Reading a binder against the PaaX C-terminal domain

The target is the PaaX family transcriptional regulator C-terminal domain-containing protein from Psychrobacter, and the binder is a 94-residue minibinder. Everything said here about structure or binding comes from computation; nothing has been measured.

Target sequence: MTEWDSTWIAVTTGGLPRSDRKVLRARARARSLLGFRELDTGLYLRPNNLSGGVDTVRARLLDLGLGEEAAVFKASVFDSVRQEKALSLWSDMQLEASYKEISQRLNDWLATKDKLPREAALRDVYLLGDAGIRSVIFDPLLPAPLVNETERQQFFATVRRFNNEGRRLWYAFFKESNL
Starting design: MLSRKQYYKLLIISALLGVANLVIDHMDLELITESRESIEDVIEKVENMSEEELKKIAKKVIKNAKDIAKKIGSKNPEQAQKVDAFLNDLEKSL

Computed backbone of the complex, before any changes:
């Protein structure tokens, strides 16, 4: 990620030829995998803060099936109404509240896991791991000021600690089961 | 005691935990999008899968995770080798 200059990567679909539902779903999937959200009908945005910038993101969208006829470009200088709408596109995720909630669950487990039978602790790994994995892998990677980057970094560090401990417990279980 | 379904779910999650650490450590766009592709339908749907479906998905998830780990190999060979060794052990446990 790079420091954000308040520009956006934009994708338009309004100029695309008429397509069947399979093609439309593939294009929507490509935008979703790269963290785009719809500002207005047929206009999709994300912050321009990913390494490699617009050219790298365009290449990846094409590789994922967006279609070469879709326009991908850098956007800036929105009027105040559109800029405010763009800044709010990810508000429903409540990212910082999610970071706190999931971190609390993971930290509680880390503090108490050694008081559990190993198989019970491993059941917790697959239950808690789902939340942690989704939150890390599907994080929209918003720049400051759209998100508190320190809170995200602390959350990711907590997930790393959970993952390392879950792997350690699996190895202990695996070695005991195979002796 | 883990049931066979719980065990396969644990293998799936364990492989994805390894991928998540690679994502956290490298924050590479290709790694992120490949990671999203490998899990986009898996985690939400495993609750309703049969034991045979879970085993099949576990094999696929482990294979995909190994491919992702190999792509990191040029950037961090030691991390990639540790994750690959773990994934190999998960695969043996199927």
């Amino acid at each position: 990620m790079t420091e954000w200059d308040s520009t956006w990567i934009a994708v338009t679909t309004g100029g695309l030829p008429r397509s069947d539902r399979k093609v439309l779903r593939a294009r929507a999937r490509a935008r979703s995998l790269l963290g785009f959200r719809e500002l207005d009908t047929g206009l999709y945005l994300r912050p321009n803060n990913l390494s490699g910038g617009v050219d790298t993101v365009r290449a990846r969208l094409l590789d994922l099936g967006l279609g070469e006829e879709a326009a991908v470009f850098k956007a800036s200088v929105f009027d105040s109404v559109r800029q405010e709408k763009a800044l709010s596109l990810w508000s429903d995720m409540q990212l910082e509240a999610s970071y706190k909630e999931i971190s609390q669950r993971l930290n509680d487990w880390l503090a108490t896991k050694d008081k559990l039978p190993r198989e019970a602790a491993l059941r917790d790994v697959y239950l808690l791991g789902d939340a942690g994995i989704r939150s890390v892998i599907f994080d929209p990677l918003l720049p400051a000021p759209l998100v508190n980057e320190t809170e995200r970094q602390q959350f990711f560090a907590t997930v790393r600690r959970f993952n390392n401990e879950g792997r350690r417990l699996w190895y202990a279980f695996f070695k005991e089961s195979n002796l | 005691m883990l049931s066979r379904k719980q065990y396969y779910k644990l293998l799936i999650i364990s492989a994805l935990l390894g991928v998540a650490n690679l994502v956290i450590d490298h924050m590479d766009l290709e790694l992120i999008t490949e990671s999203r592709e490998s899990i986009e339908d898996v985690i939400e749907k495993v609750e309703n899968m049969s034991e045979e479906e879970l085993k099949k998905i576990a094999k696929k998830v482990i294979k995909n995770a190994k491919d992702i780990a190999k792509k990191i190999g040029s950037k961090n060979p030691e991390q990639a080798q540790k994750v690959d060794a773990f994934l190999n052990d998960l695969e043996k446990s199927l």

How does the starting design sit? Its first helix lies in a largely greasy groove of the target, where Leu10 meets target Leu122 and Trp170, Ile13 and Leu16 meet target Ile133, and Ile24 reaches target Val136 and Phe156. At the end of that helix, Asp25 pairs with target Arg160. The second helix brings polar grips: the Arg36 side chain hydrogen-bonds to the backbone of target Leu33, Ile137 and Asp139, and Glu37 forms salt bridges with target Arg29 and Arg60. Near the binder's C-terminus, Phe86 and Asp89 border target Trp170 and Tyr171. This design is the first current lead.

What happens with L16M/E34Y? Leu16, in helix 1, rests against target Ile133, while Glu34, in helix 2, only grazes target Arg60.

Prediction: the mutant is about as likely to bind as the current lead, by the model, so the starting design stays in place. Met16 still rests against Ile133, and Tyr34 still only grazes Arg60. The likely reason is that one greasy side chain replaces another while the second site hardly takes part.

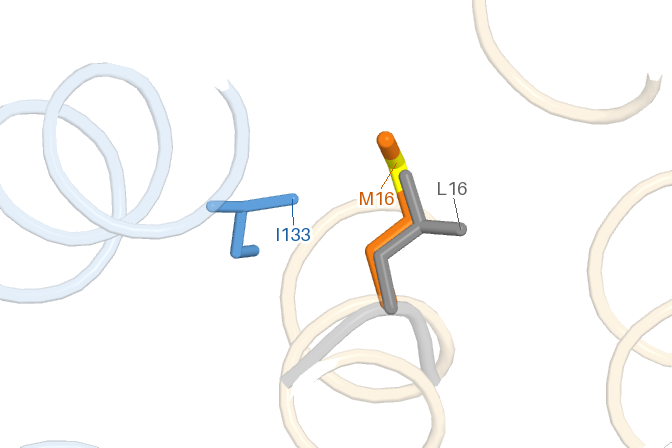
L16M in close-up, with the old side chain gray, the new one orange and target Ile133 blue. Each close-up shows one of several predicted models, with close polar atoms joined by dashes; the discussion ignores those that don't recur across predictions.

Now take Q6E/I13Y, both in helix 1. Gln6 lies against target Tyr126, and Ile13 touches target Tyr126, Gly129, Asp130 and Ile133. What do an acid and a phenol do here?

Prediction: binding is stronger, and this mutant becomes the current lead. Glu6 forms a salt bridge with target Arg123, and Tyr13 hydrogen-bonds to target Asp130 while giving up Gly129 and Ile133. The gain probably reflects these new polar pairings, though the two substitutions cannot be separated.

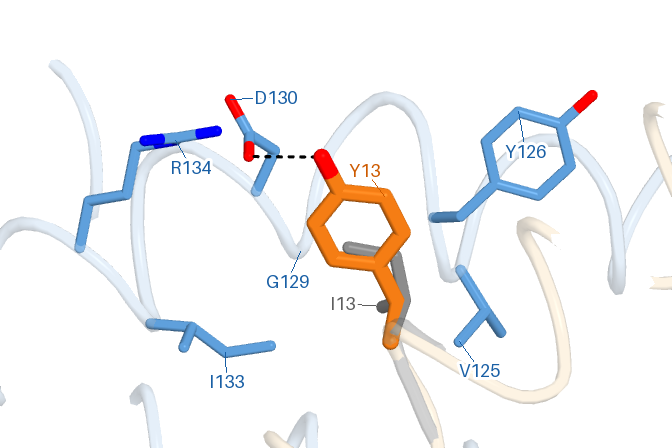
I13Y in close-up, with target Val125, Tyr126, Gly129, Asp130, Ile133 and Arg134.

Can the groove take a charge? The next mutant is L10K/M27F. Leu10 sits against target Leu122 and Trp170; Met27, in the loop after helix 1, covers target Leu141 and Phe156.

Prediction: affinity falls, and the current lead stays. Lys10 touches Trp170 and Phe174 but leaves Leu122, while Phe27 keeps both of its target contacts. Met1 also loses its backbone hydrogen bonds to target Glu119 and Arg123. A charged side chain probably suits this greasy spot less well than leucine.

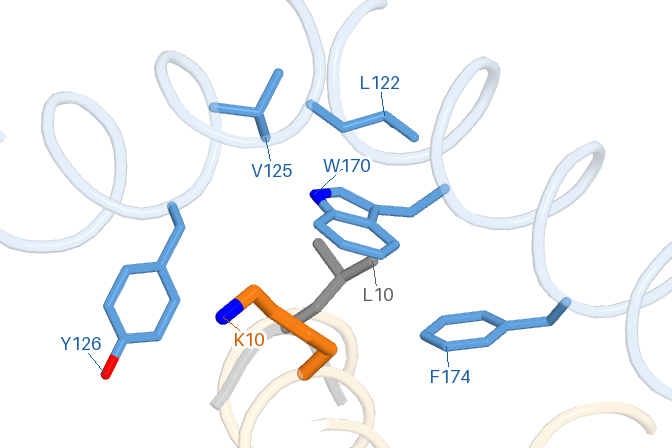
L10K in close-up, with target Leu122, Val125, Tyr126, Trp170 and Phe174.

Would an aromatic ring do better at the same place? In L10Y/E30Y, Leu10 again starts from target Leu122 and Trp170, and Glu30, in helix 2, barely reaches target Arg60.

Prediction: the mutant is much less likely to bind, by the model, and the lead is unchanged. The binder shifts on the target. Tyr10 now lies against target Val125, Tyr126 and Arg167 and hydrogen-bonds to Asn163, and Tyr30 covers Arg60. These are added contacts, so they do not explain so large a drop; the bulkier ring may simply fit poorly where leucine was.

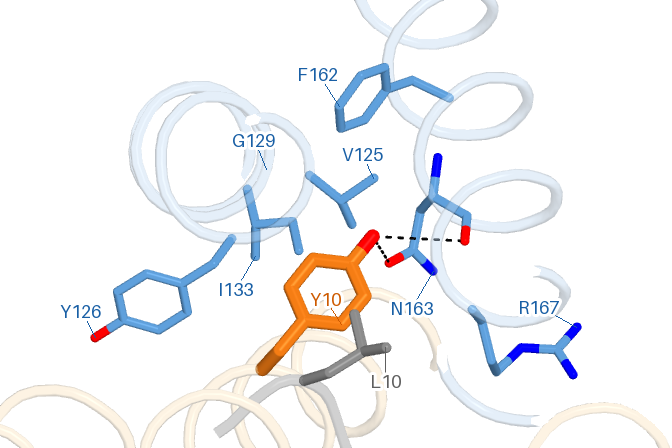
L10Y in close-up, the old binder laid onto the new pose, with target Val125, Tyr126, Gly129, Ile133, Phe162, Asn163 and Arg167.

What of E6R/L10I/S14D, three substitutions along helix 1? Glu6 pairs with target Arg123, Leu10 touches Leu122 and Trp170, and Ser14 sits loosely near Trp170.

Prediction: binding is weaker, and the lead holds. Arg6 now lies against target Tyr126 and Trp170, Ile10 against Arg167 and Trp170, and Asp14 gains a salt bridge with Arg167, all in a shifted pose. A likely cost is at position 6, where a positive charge cannot pair with Arg123 as glutamate does.

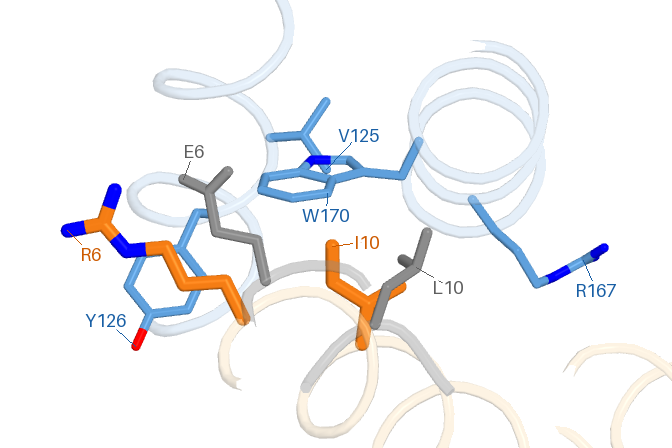
L10I and E6R in close-up, the old binder laid onto the new pose, with target Val125, Tyr126, Arg167 and Trp170.

Consider K9D/L11A/I43D. Lys9 lies along target Tyr126, Leu11 meets target Trp170, and Ile43, in helix 2, touches target Arg134 and Phe138. Does trading grease for charge pay?

Prediction: predicted affinity drops, and the current lead is kept. Asp9 hydrogen-bonds to Tyr126 and Asp43 forms a salt bridge with Arg134, but Ala11 has no steady contact and Phe138 loses its partner at position 43. The new polar links probably do not repay the lost greasy contact.

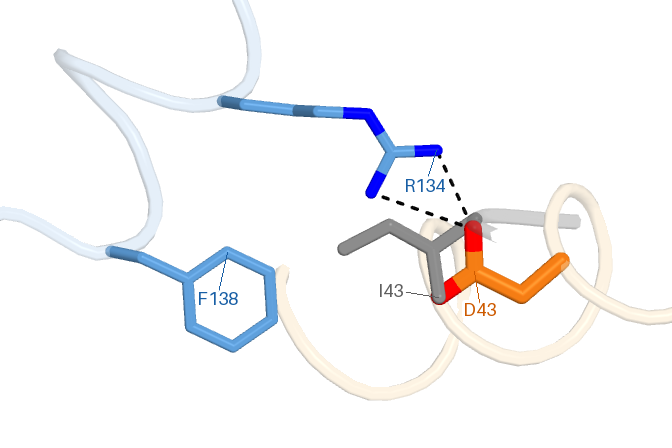
I43D in close-up, with target Arg134 and Phe138.

How does A20D/E40D fare? Ala20, in helix 1, sits loosely among target Ile133, Val136, Ile137 and Asn163. Glu40, in helix 2, lies against target Arg29 and pairs with it.

Prediction: binding is much weaker, and the lead stands. Asp20 lies against Ile137, and Asp40 keeps the salt bridge but not the packing. The pose shifts, and Glu6 loses its pairing with Arg123. An acid among greasy residues is a likely problem, although the share of each substitution is unknown.

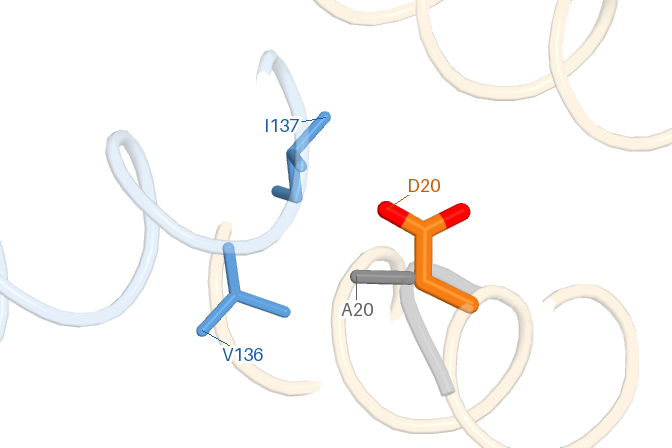
A20D in close-up, the old binder laid onto the new pose, with target Val136 and Ile137.

Next, L10W/R36V. Leu10 touches target Leu122 and Trp170; Arg36 holds the backbone of target Leu33, Ile137 and Asp139 through its side chain. What if one grows and the other loses its polar group?

Prediction: the mutant is far less likely to bind, by the model, and is not carried forward. Trp10 spreads over target Val125, Gly129, Asn163, Gly166, Arg167 and Trp170, while Val36 touches only Leu33 and Phe138. The pose shifts as well. Valine's side chain cannot form hydrogen bonds, which probably accounts for part of the loss.

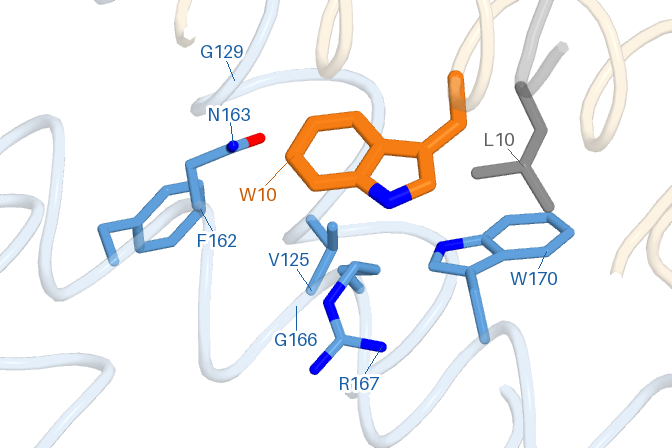
L10W in close-up, with target Val125, Gly129, Phe162, Asn163, Gly166, Arg167 and Trp170.

What about Y7M/L29F/T33G? Tyr7 rests on target Phe173, Leu29 on target Leu34 and Val57, and Thr33 touches Leu34, Arg60 and Leu64 while hydrogen-bonding to Arg60.

Prediction: predicted affinity falls sharply, so the lead does not change. Met7 keeps Phe173, and Phe29 widens its reach to Leu50, Thr56 and Arg60. Gly33 barely makes contact, and Glu37 loses its salt bridge with Arg60. Having no side chain, glycine cannot replace threonine's hydrogen bond, a likely part of the loss.

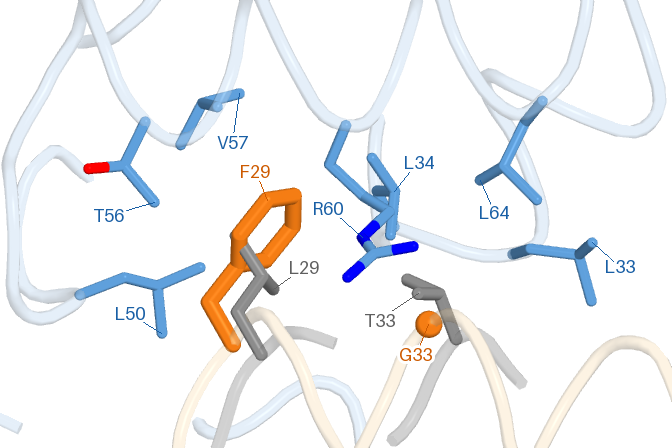
L29F and T33G in close-up, with target Leu33, Leu34, Leu50, Thr56, Val57, Arg60 and Leu64.

In I24E/I39V/D89E, Ile24 fills a spot by target Val136, Phe156, Val159 and Arg160; Ile39 meets Ile137 and Phe138; Asp89, in helix 4, touches Trp170, Tyr171 and Phe174 and hydrogen-bonds to Tyr171. Which matters?

Prediction: the mutant is less likely to bind, by the model, and the lead remains. Glu24 pairs with target Arg152 but keeps only Phe156 of its old neighbors, Val39 holds its contacts, and Glu89 has no steady one. The binder also shifts. Swapping a greasy side chain for a charged one at 24 is a plausible cost.

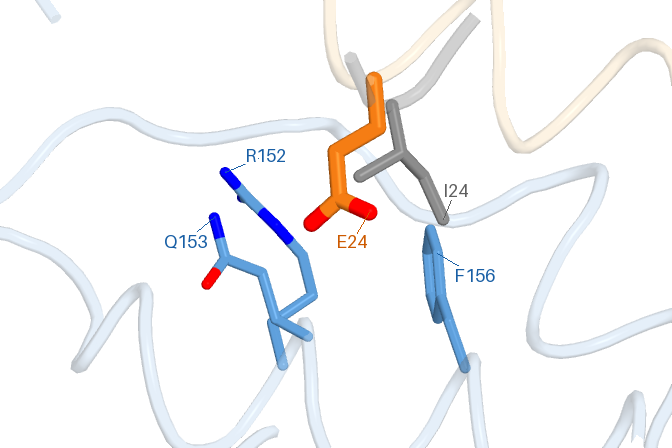
I24E in close-up, the old binder laid onto the new pose, with target Arg152, Gln153 and Phe156.

Does the acid at position 40 matter? E40A/V42L removes it; Glu40 pairs with target Arg29, while Val42 has no steady target contact.

Prediction: binding is weaker, and the current lead continues. Ala40 hardly meets Arg29, Leu42 remains without a contact, and the pose shifts, costing Met1 its backbone hydrogen bonds. Losing the charge opposite Arg29 is the likeliest reason.

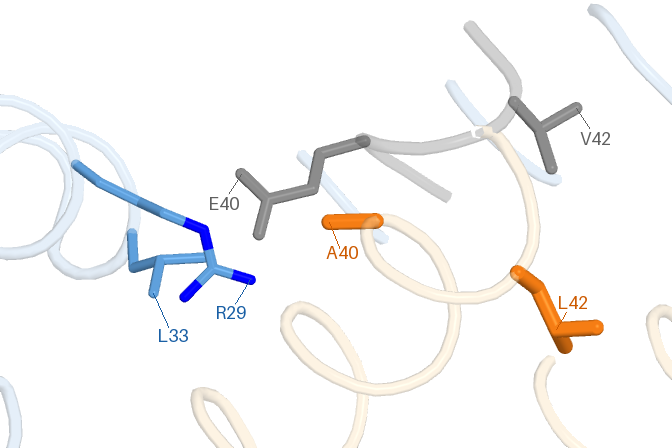
E40A and V42L in close-up, with target Arg29 and Leu33.

And K9F/S35E? Lys9 lies along target Tyr126, and Ser35, in helix 2, touches target Ile137.

Prediction: predicted binding is much weaker, and the lead stays. Phe9 and Glu35 keep the same partners, yet Leu10 loses Leu122 and Asn21 loses its hydrogen bond to Asn163. A charge against greasy Ile137 may hurt, but the contacts do not explain the size of the drop.

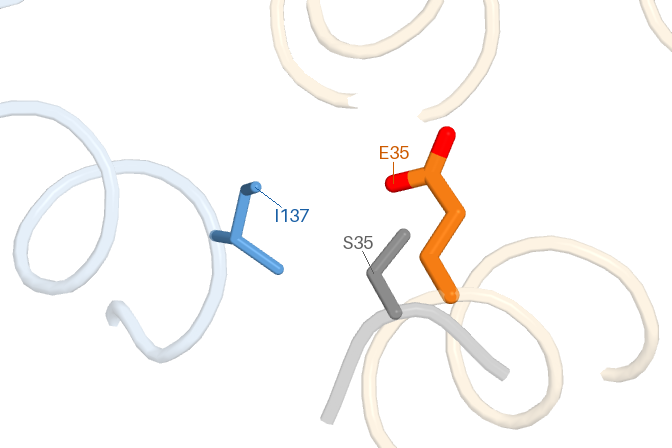
S35E in close-up, with target Ile137.

Now G18L/D89F/S93K. Gly18, in helix 1, has no steady contact; Asp89 touches target Trp170, Tyr171 and Phe174 and hydrogen-bonds to Tyr171; Ser93, in helix 4, only brushes Trp170 and Phe174. What do two larger greasy groups and a lysine bring?

Prediction: affinity rises, and this mutant becomes the current lead. Leu18 rests on target Arg167, Phe89 lies against Tyr171, Phe174 and Lys175, and the Lys93 side chain hydrogen-bonds to the backbone of Phe174. An aromatic ring probably suits this aromatic patch, though credit is shared among the three.

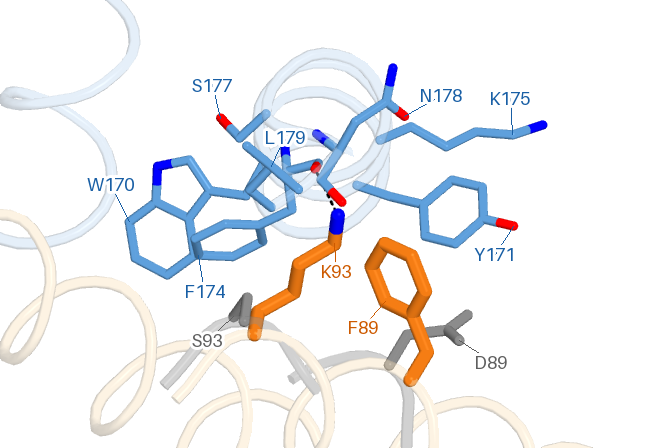
D89F and S93K in close-up, with target Trp170, Tyr171, Phe174, Lys175, Ser177, Asn178 and Leu179.

Position 10 returns in L10M/A20V. In the current lead, Leu10 touches target Tyr126, Trp170, Phe173 and Phe174, and Ala20 touches Ile133. How do these two greasy swaps do?

Prediction: the mutant is more likely to bind, by the model, and takes over as the current lead. Met10 meets Leu122, Trp170 and Phe174, while Val20 reaches Val136 and Ile137 as well as Ile133. The larger greasy side chain at 20 probably helps fill this region, but the substitutions are not tested apart.

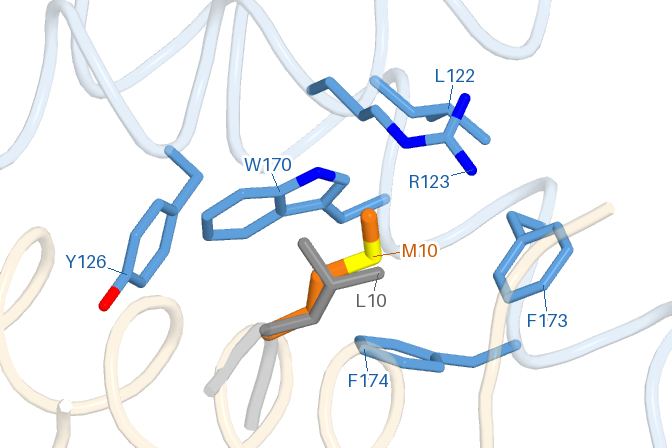
L10M in close-up, with target Leu122, Arg123, Tyr126, Trp170, Phe173 and Phe174.

What follows from L18K/I24E/K93L? Leu18 rests on target Arg167, Ile24 on Val136, Phe156, Val159 and Arg160, and Lys93 on Phe174, whose backbone it also holds.

Prediction: binding is weaker, and the current lead is retained. Lys18 puts a like charge close to Arg167. Glu24 pairs with Arg160 but keeps only Val136 of its greasy contacts, and Leu93 touches Phe174 and Asn178 without the hydrogen bond. Like charges at 18 are one likely cost among several.

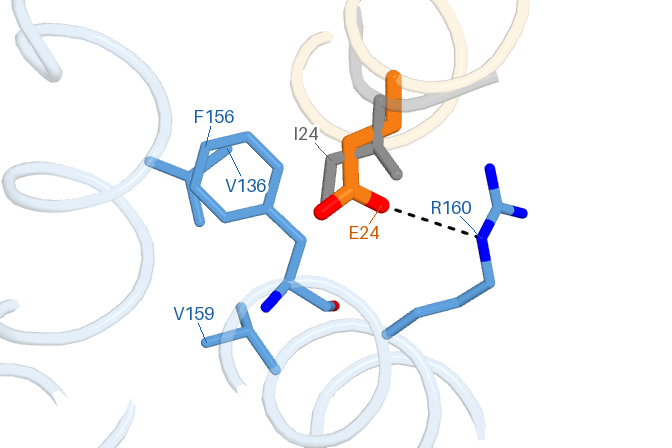
I24E in close-up, with target Val136, Phe156, Val159 and Arg160.

The overall best is therefore the L10M/A20V mutant, which also carries Q6E/I13Y and G18L/D89F/S93K. By the model it is far more likely to bind than the starting design.

Final design: MLSRKEYYKMLIYSALLLVVNLVIDHMDLELITESRESIEDVIEKVENMSEEELKKIAKKVIKNAKDIAKKIGSKNPEQAQKVDAFLNFLEKKL

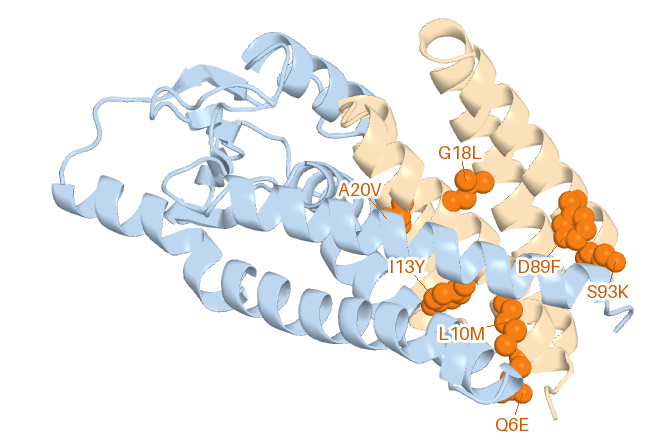
The whole final complex, target pale blue and binder pale orange, with the side chains that differ from the start as orange spheres.

What does this target want from a binder? Every mutant here combines substitutions, so these are leanings. Along helix 1, the predictions favor flexible greasy side chains at 10 (leucine or methionine), where lysine, tyrosine, tryptophan and isoleucine all appear in weaker mutants. They favor valine at 20 over aspartate, and isoleucine at 24, where glutamate appears in two weaker mutants despite finding an arginine each time. Leucine at 18 looks better than lysine beside target Arg167.

Polar groups are favored where a partner waits: glutamate at 6 for target Arg123, tyrosine at 13 for Asp130, threonine at 33 for Arg60, arginine at 36 for the exposed backbone, and probably glutamate at 40 near Arg29. In helix 4, phenylalanine at 89 and lysine at 93 are favored around Tyr171 and Phe174. What the predictions advise against is charge set into the greasy groove, positive charge facing the target's arginines, and trimming side chains that already hold a partner.